Client: The target is the eukaryotic Ubiquitin-like protein 1: MLIKVKTLTGKEIELDIDPNDKVSRIKERVEEKEGIPPSQQRLIYAGKQMADDKNAESYHLEGGSVLHLVLALRGGSC

The starting antibody Fv is: VH: EVQLVQSGAEVKKPGSSVKVSCKASGGTISKYYISWVRQAPGQGLEWMGGIIAAFGWANYAQKFQGRVTITADESTSTAYMELSSLRSEDTAVYYCARSETLGGPFEIWGQGTLVTVSS VL: NFMLTQPHSVSESPGKTVTISCTRSSGSIGDEKVYWYQQRPGSAPTTVIYRYNLRPSGVPDRFSGSIDSSSNSASLTISGLKTEDEADYYCQSSDGDDDIYVFGGGTKLTVL

Predicted starting complex, target first:
Amino acid sequence: MLIKVKTLTGKEIELDIDPNDKVSRIKERVEEKEGIPPSQQRLIYAGKQMADDKNAESYHLEGGSVLHLVLALRGGSC
Amino acid sequence: EVQLVQSGAEVKKPGSSVKVSCKASGGTISKYYISWVRQAPGQGLEWMGGIIAAFGWANYAQKFQGRVTITADESTSTAYMELSSLRSEDTAVYYCARSETLGGPFEIWGQGTLVTVSS
Amino acid sequence: NFMLTQPHSVSESPGKTVTISCTRSSGSIGDEKVYWYQQRPGSAPTTVIYRYNLRPSGVPDRFSGSIDSSSNSASLTISGLKTEDEADYYCQSSDGDDDIYVFGGGTKLTVL
Repeated sequence: MLIKVKTLTGKEIELDIDPNDKVSRIKERVEEKEGIPPSQQRLIYAGKQMADDKNAESYHLEGGSVLHLVLALRGGSC
Repeated sequence: EVQLVQSGAEVKKPGSSVKVSCKASGGTISKYYISWVRQAPGQGLEWMGGIIAAFGWANYAQKFQGRVTITADESTSTAYMELSSLRSEDTAVYYCARSETLGGPFEIWGQGTLVTVSS
Repeated sequence: NFMLTQPHSVSESPGKTVTISCTRSSGSIGDEKVYWYQQRPGSAPTTVIYRYNLRPSGVPDRFSGSIDSSSNSASLTISGLKTEDEADYYCQSSDGDDDIYVFGGGTKLTVL
């Protein structure tokens, strides 16, 4: 299914995802396009922050869904 | 230079509500996390909740869930915090603060708004 | 949810060094998500340490931070104490998803 990830700068990233893809996988796809490490990504959909270990299907994502991306400071390894 | 300018001090009776405003001067609030933090007299800082106006997303500390509503008006660059069913324990200075990222830090703070709840 | 515990007060002489601890009650303190704020009387807080050890522009290098995983704590160290350092100090962290924000109880630093 085709979804959009909208950043705070107004940029829209289109991703083709599988309903069984985990949120962590969606963040990897964003990294491939934007160079933002998944550990610095927070995804918000339908008034909730998405958890890495949940599937796209569990959030009821469908074609044309818009996810919102906000950045966080990275964890320990830097 | 961005400043957060809050509304003036208020005196409220128990059982009433208060709505505090937080206006960004020299900038915007739309794409930032705007948080509300209170401080009772002689006490520490207590996070209440926050909002990202551009996403229409607000979250709340469990303690305040059901009593606090955080909103924003992007056209005026103003965030609002409304606390209902006021008690004397709600007497505090209420701060708004801005963060570029989730998790912190709160980089810009408003000057604070004293809310006094008294009989 | 978790708590951050700080000593209620510390005092030290000008020119000396003080360390303020911040202990997390459950879950790892995490070496990335600890922030320190200074609050002088009558003023709003200001940030003095990003993460656990980074300083904003304008914060003197005598302010430093560290993590001790064995005690599950962070520390703010202020060397070369000046009378202007007299303030309340708060640590702050968040949960793993950045949904919940917690401040420590605060530490009053007195410079005698």

Where do they meet?

Consultant: At the target's hydrophobic patch of L8, I44 and V70, nearby R42 and H68, and the tail from L71 to G76. Antibody residues carry H: or L: for heavy or light chain, target residues have no prefix, and numbering is sequential along each chain. Every structure and binding effect here is computed, not measured.

Client: Assume H:F55→V, H:E100→Q, L:E32→T and L:D99→I are introduced together. Does binding drop?

Consultant: No, it's predicted to stay level. H:V55 trades L8 and L69 for I44, H:Q100 loses a faint touch on L71, and the light-chain mutations remove hydrogen bonds to G76 and Q49. Individual effects can't be separated, and the start remains the parent sequence.

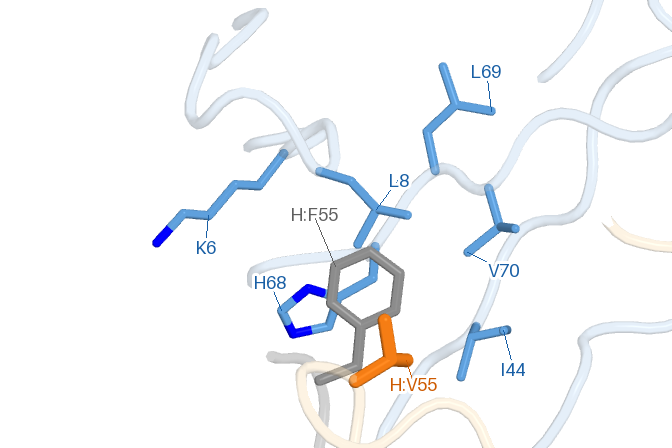
H:F55→V near L8, I44 and H68, with the old side chain gray, the new one orange and target residues blue. These views use one predicted model apiece and draw its polar contacts as dashes; the description keeps to bonds found in a majority of the models.

Client: Should a candidate with only L:E32→T bind worse?

Consultant: No, it's expected to bind about the same, and isn't kept. Glutamate lies against G75 and hydrogen-bonds to the G76 backbone, while threonine only grazes them. New contacts from L:G30 and L:Y52 to S77 may compensate.

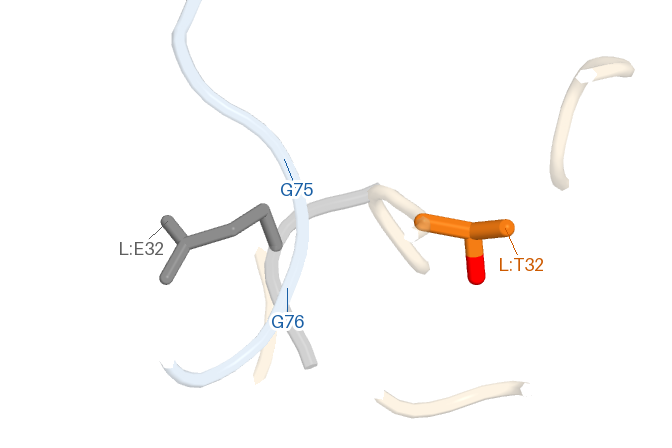
L:E32→T near G75 and G76, with the old binder laid onto the new pose.

Client: With H:L102→M, would the antibody hold on more firmly?

Consultant: No, less firmly, by prediction. Leucine rests against R42 and V70 and pairs its backbone with L71. The candidate has no reliable pose, so I can only infer that longer, flexible methionine fits less well.

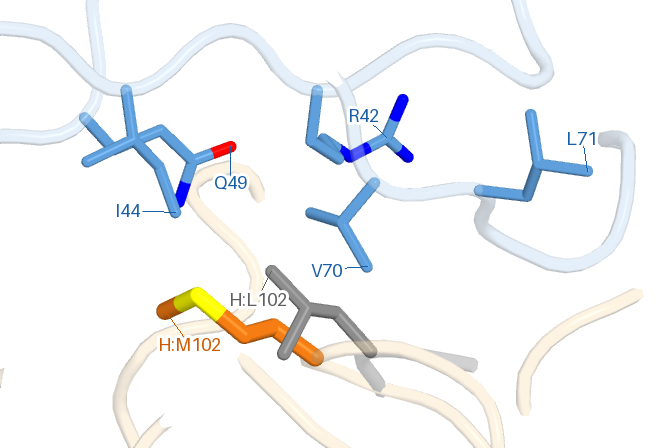
H:L102→M laid onto the earlier pose, near R42, V70 and L71.

Client: Does L:D98→W impair binding?

Consultant: Yes, predicted binding is impaired. Aspartate forms a salt bridge with R42, which bulky, neutral tryptophan cannot. That is a plausible cause, though the new arrangement is uncertain.

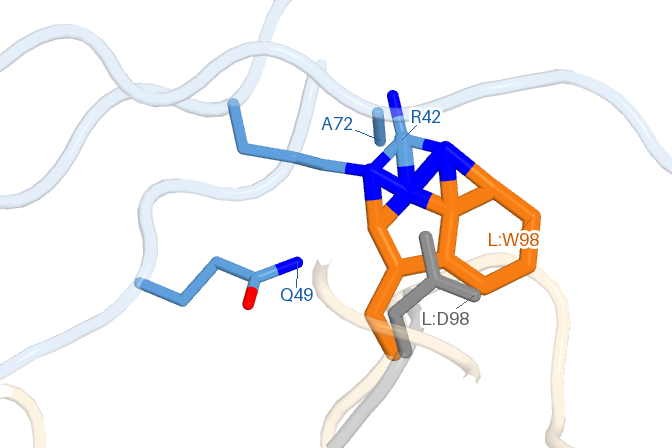
L:D98→W near R42, Q49 and A72.

Client: Characterise the outcome of H:F55→V alone.

Consultant: Improved predicted binding. Phenylalanine contacts L8, H68 and L69; valine keeps H68 and reaches I44, while H:L102 gains a backbone hydrogen bond with L73. A compact hydrophobic group may let the antibody settle better onto the patch. This becomes the parent sequence.

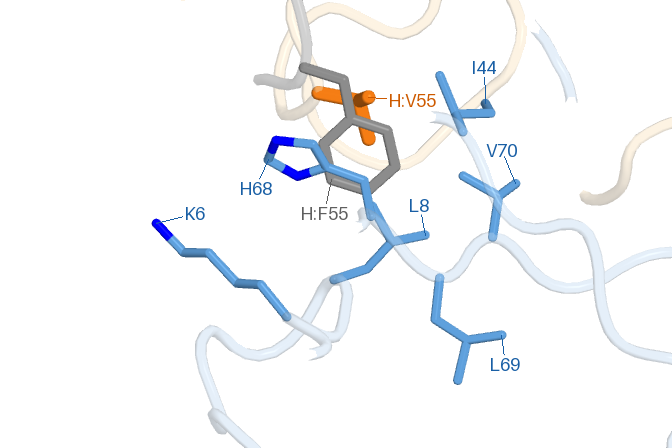
H:F55→V among L8, I44, H68 and L69.

Client: Assume H:V55→Q, L:D31→T, L:D98→K and L:D99→T go in. Does binding drop?

Consultant: Yes, it's predicted to drop sharply, with no dependable pose. Polar glutamine replaces the valine on I44, and lysine puts positive charge where aspartate pairs with R42. The other mutations alter a slight G76 contact and a hydrogen bond to Q49. Any could contribute.

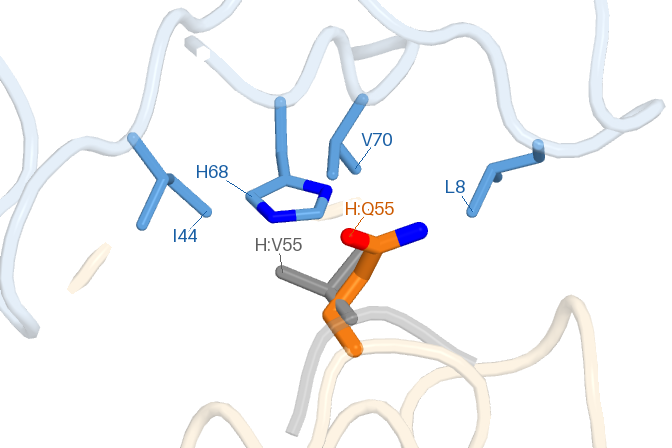
H:V55→Q laid onto the earlier pose, near I44, H68 and V70.

Client: Should L:E32→T bind worse on this parent sequence?

Consultant: No, the prediction is about the same, so glutamate stays. Here it only brushes R74 and G75, so there seems little to lose when threonine makes no lasting contact.

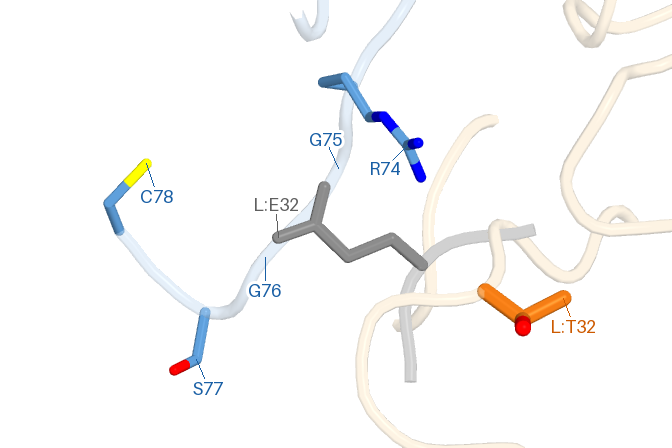
L:E32→T beside R74, G75 and G76.

Client: Would H:A54→L give a firmer hold?

Consultant: No, the modelled hold is about as firm. Leucine leans on L8, which alanine hardly reaches, but the added contact brings no evident benefit and isn't kept.

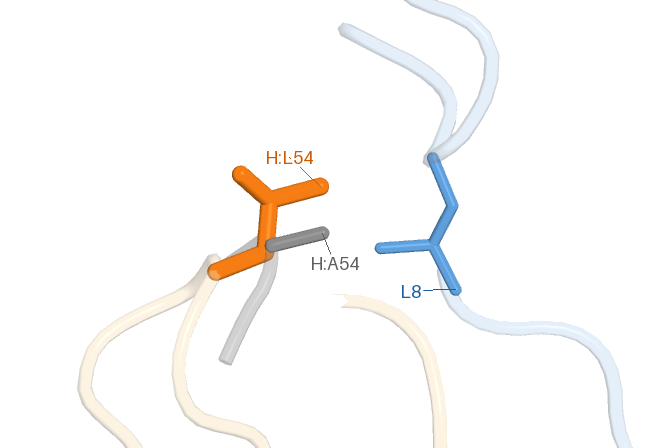
H:A54→L beside L8.

Client: Do H:K31→Y, L:E32→L, L:R51→S and L:D99→H together impair binding?

Consultant: Yes, computed binding is impaired. The original residues respectively contact L8, skim R74 and G75, lie against L73 and hydrogen-bond to Q49. Their replacements can't be placed with confidence, so the cause is unresolved.

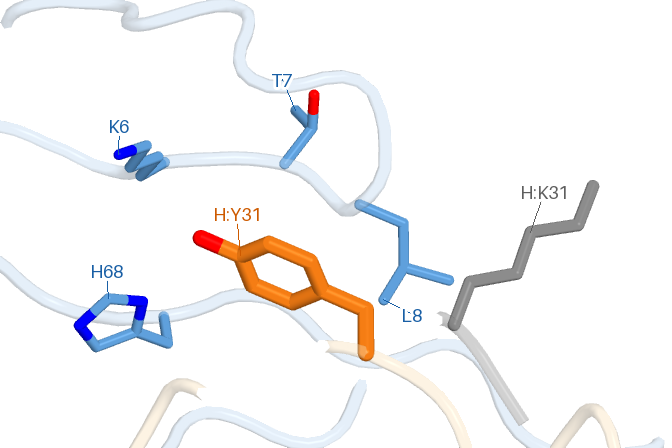
H:K31→Y near K6, T7, L8 and H68.

Client: Characterise L:R51→S by itself.

Consultant: Greatly improved predicted binding. Arginine touches L73, whereas serine makes no steady contact. Elsewhere, H:I52 gains L8, H:V55 gains V70, H:L102 trades R42 for A72, and L:K33 no longer sits near the like-charged R42. Removing bulk and positive charge may help the antibody seat against this arginine-bearing site. This is the new parent sequence; the previous combination masks the benefit.

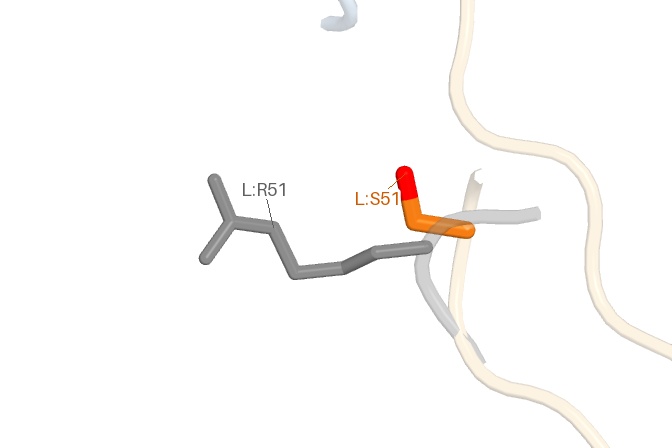
L:R51→S, with the old binder laid onto the new pose.

Client: Assume H:G56→H, H:T101→Y, H:G103→I and L:K33→Y are added. Does binding drop?

Consultant: No, it's predicted to rise, and all four carry forward. H:Y101 adds L71 to threonine's L73 contact. H:I103 covers A72 and L73, where glycine only grazes L73. L:Y33 spans L73 to G75, where lysine meets just G75. Position H:56 stays marginal, beside G47. Larger side chains probably enclose the tail better, but no single mutation can take the credit.

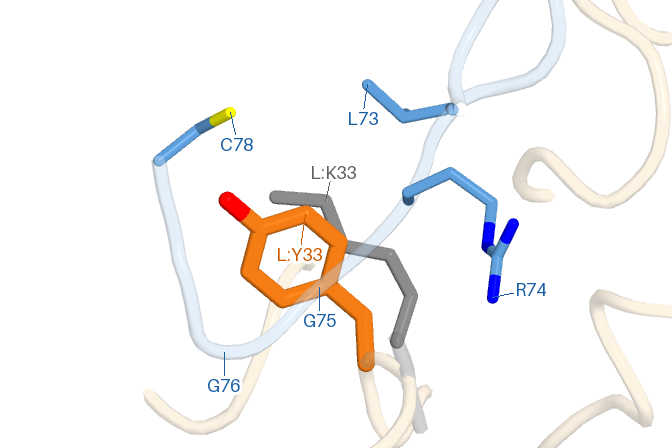
L:K33→Y alongside L73, R74 and G75.

Client: Should the H:L102→W candidate bind worse than that parent sequence?

Consultant: Yes, it's expected to be far worse. Backbone hydrogen bonds to L71 and L73 survive, but the A72 contact goes, as do the links from L:G96 and L:D97 to R74. The large ring may push neighbouring loops out of place.

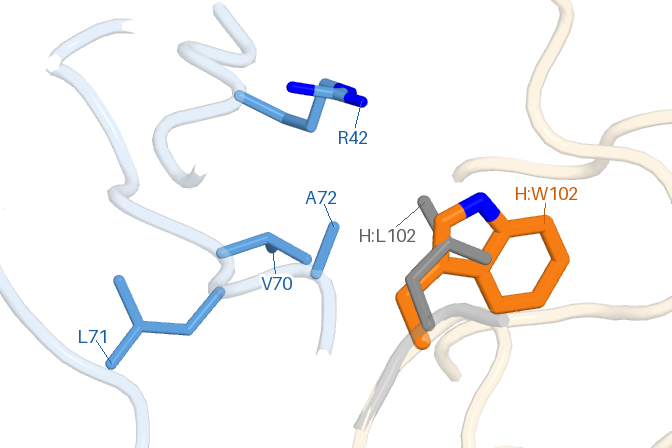
H:L102→W near R42, V70, L71 and A72.

Client: With L:Y33→F, would it hold more firmly?

Consultant: No, about as firmly in the prediction. Both rings lie along L73, R74 and G75, suggesting the hydroxyl matters little. Tyrosine stays.

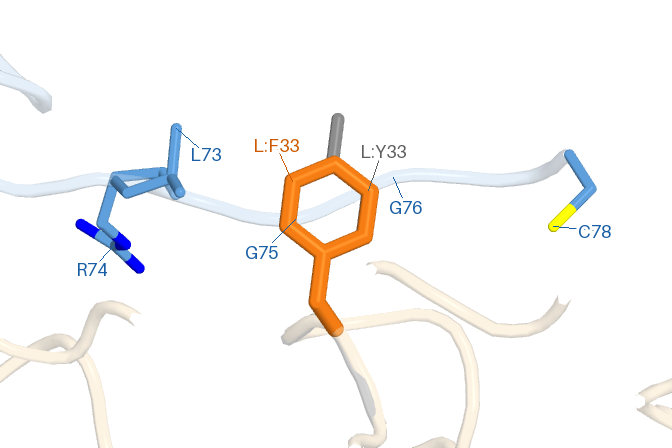
L:Y33→F alongside L73, R74 and G75.

Client: Does L:G30→H impair binding?

Consultant: No, predicted binding is left intact. A glancing contact with G76 becomes a backbone hydrogen bond, without evident gain, so the parent sequence stands.

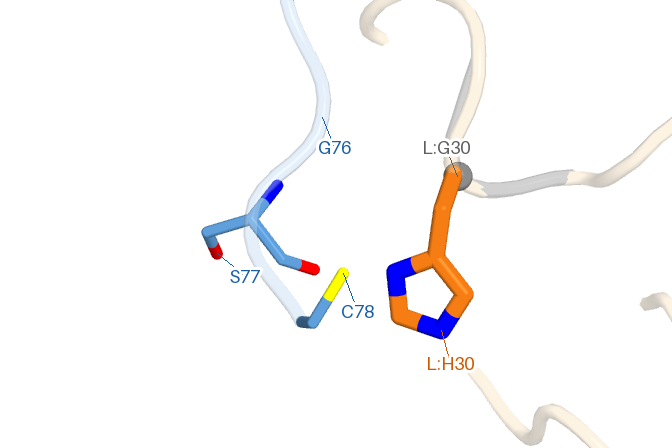
L:G30→H near G76, S77 and C78.

Client: Characterise the outcome of L:D99→L.

Consultant: Severely impaired predicted binding. In this parent sequence, L:D99 forms a salt bridge with R42. Leucine still touches R42 but cannot pair with its charge, which likely explains the loss. The first candidate tolerates isoleucine here, but its parent sequence uses L:D98 for that bridge.

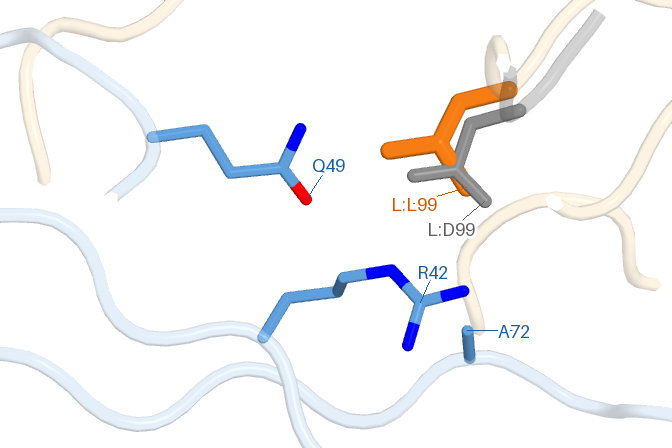
L:D99→L near R42, Q49 and A72.

Client: Assume H:I103→G, L:G30→E, L:E32→T and L:D99→I are combined. Does binding drop?

Consultant: Yes, it's predicted to fall steeply, leaving no trustworthy pose. The mutations remove the side chain covering A72 and L73, the acid paired with R42, and L:E32, which now forms a salt bridge with R74. L:G30 has little contact to lose. Their separate shares are unknown.

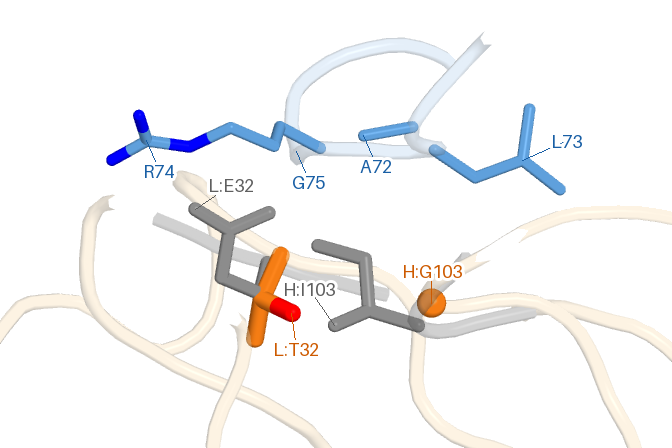
L:E32→T and H:I103→G near A72, L73, R74 and G75.

Client: Should H:L102→I bind worse?

Consultant: No, it's computed to be about the same, so leucine stays. Isoleucine preserves both backbone hydrogen bonds and the A72 contact, adding R42 and V70. Considering methionine and tryptophan too, this position seems to prefer a branched, leucine-sized group.

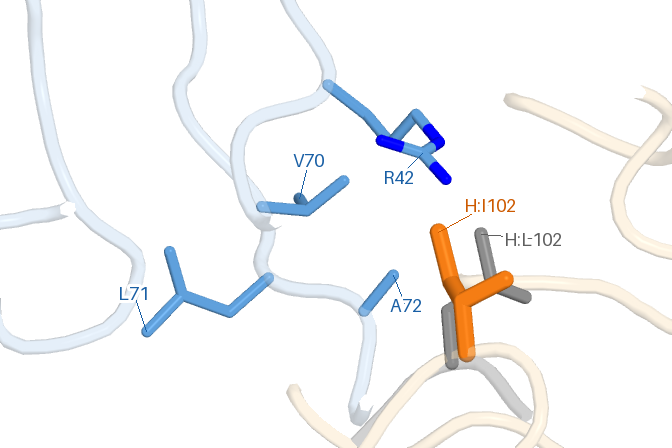
H:L102→I near R42, V70, L71 and A72.

Client: Would L:Y52→A tighten the hold?

Consultant: No, the predicted hold is much as before. Tyrosine only skims G75 and G76, and alanine has no stable contact, so the ring appears dispensable. The mutation isn't kept.

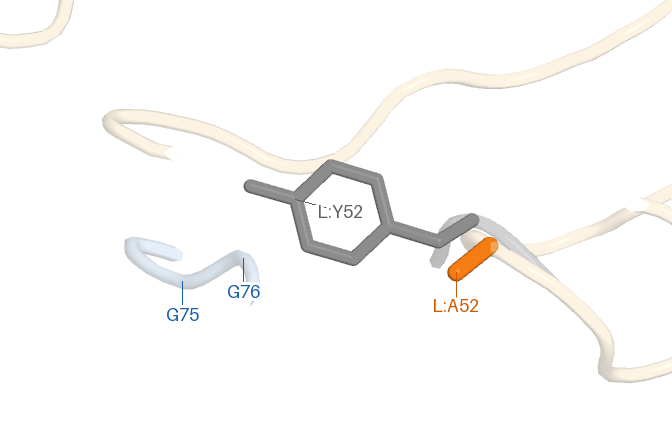
L:Y52→A near G75 and G76.

Client: Which candidate ranks best overall?

Consultant: The one carrying H:F55→V, H:G56→H, H:T101→Y, H:G103→I, L:K33→Y and L:R51→S. It has a confidently modelled interface and is predicted to bind far better than the start: VH: EVQLVQSGAEVKKPGSSVKVSCKASGGTISKYYISWVRQAPGQGLEWMGGIIAAVHWANYAQKFQGRVTITADESTSTAYMELSSLRSEDTAVYYCARSEYLIGPFEIWGQGTLVTVSS VL: NFMLTQPHSVSESPGKTVTISCTRSSGSIGDEYVYWYQQRPGSAPTTVIYSYNLRPSGVPDRFSGSIDSSSNSASLTISGLKTEDEADYYCQSSDGDDDIYVFGGGTKLTVL

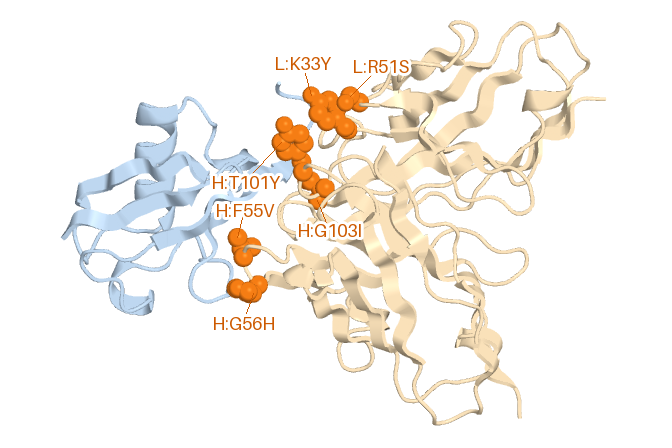
The whole final complex, with the target pale blue, the binder pale orange and side chains that differ from the start as orange spheres.

Client: What does this target want from a binder?

Consultant: The predictions favor hydrophobic cover over L8, I44 and V70, supplied by H:I52, H:W57 and a compact valine at H:55. Along the tail, they favor leucine or isoleucine at H:102, with its backbone paired to L71 and L73. Around it sit H:Y101, H:I103 and an aromatic ring at L:33, whose benefit is seen only as a group.

They also favor acids facing the target's arginines: L:D99 at R42, which has the clearest support, and L:E32 and L:D97 at R74. At L:51, small serine fares far better than arginine.

They argue against methionine or tryptophan at H:102, and against removing whichever aspartate pairs with R42. Extra contact at the edges, at H:54 or L:30, makes little predicted difference.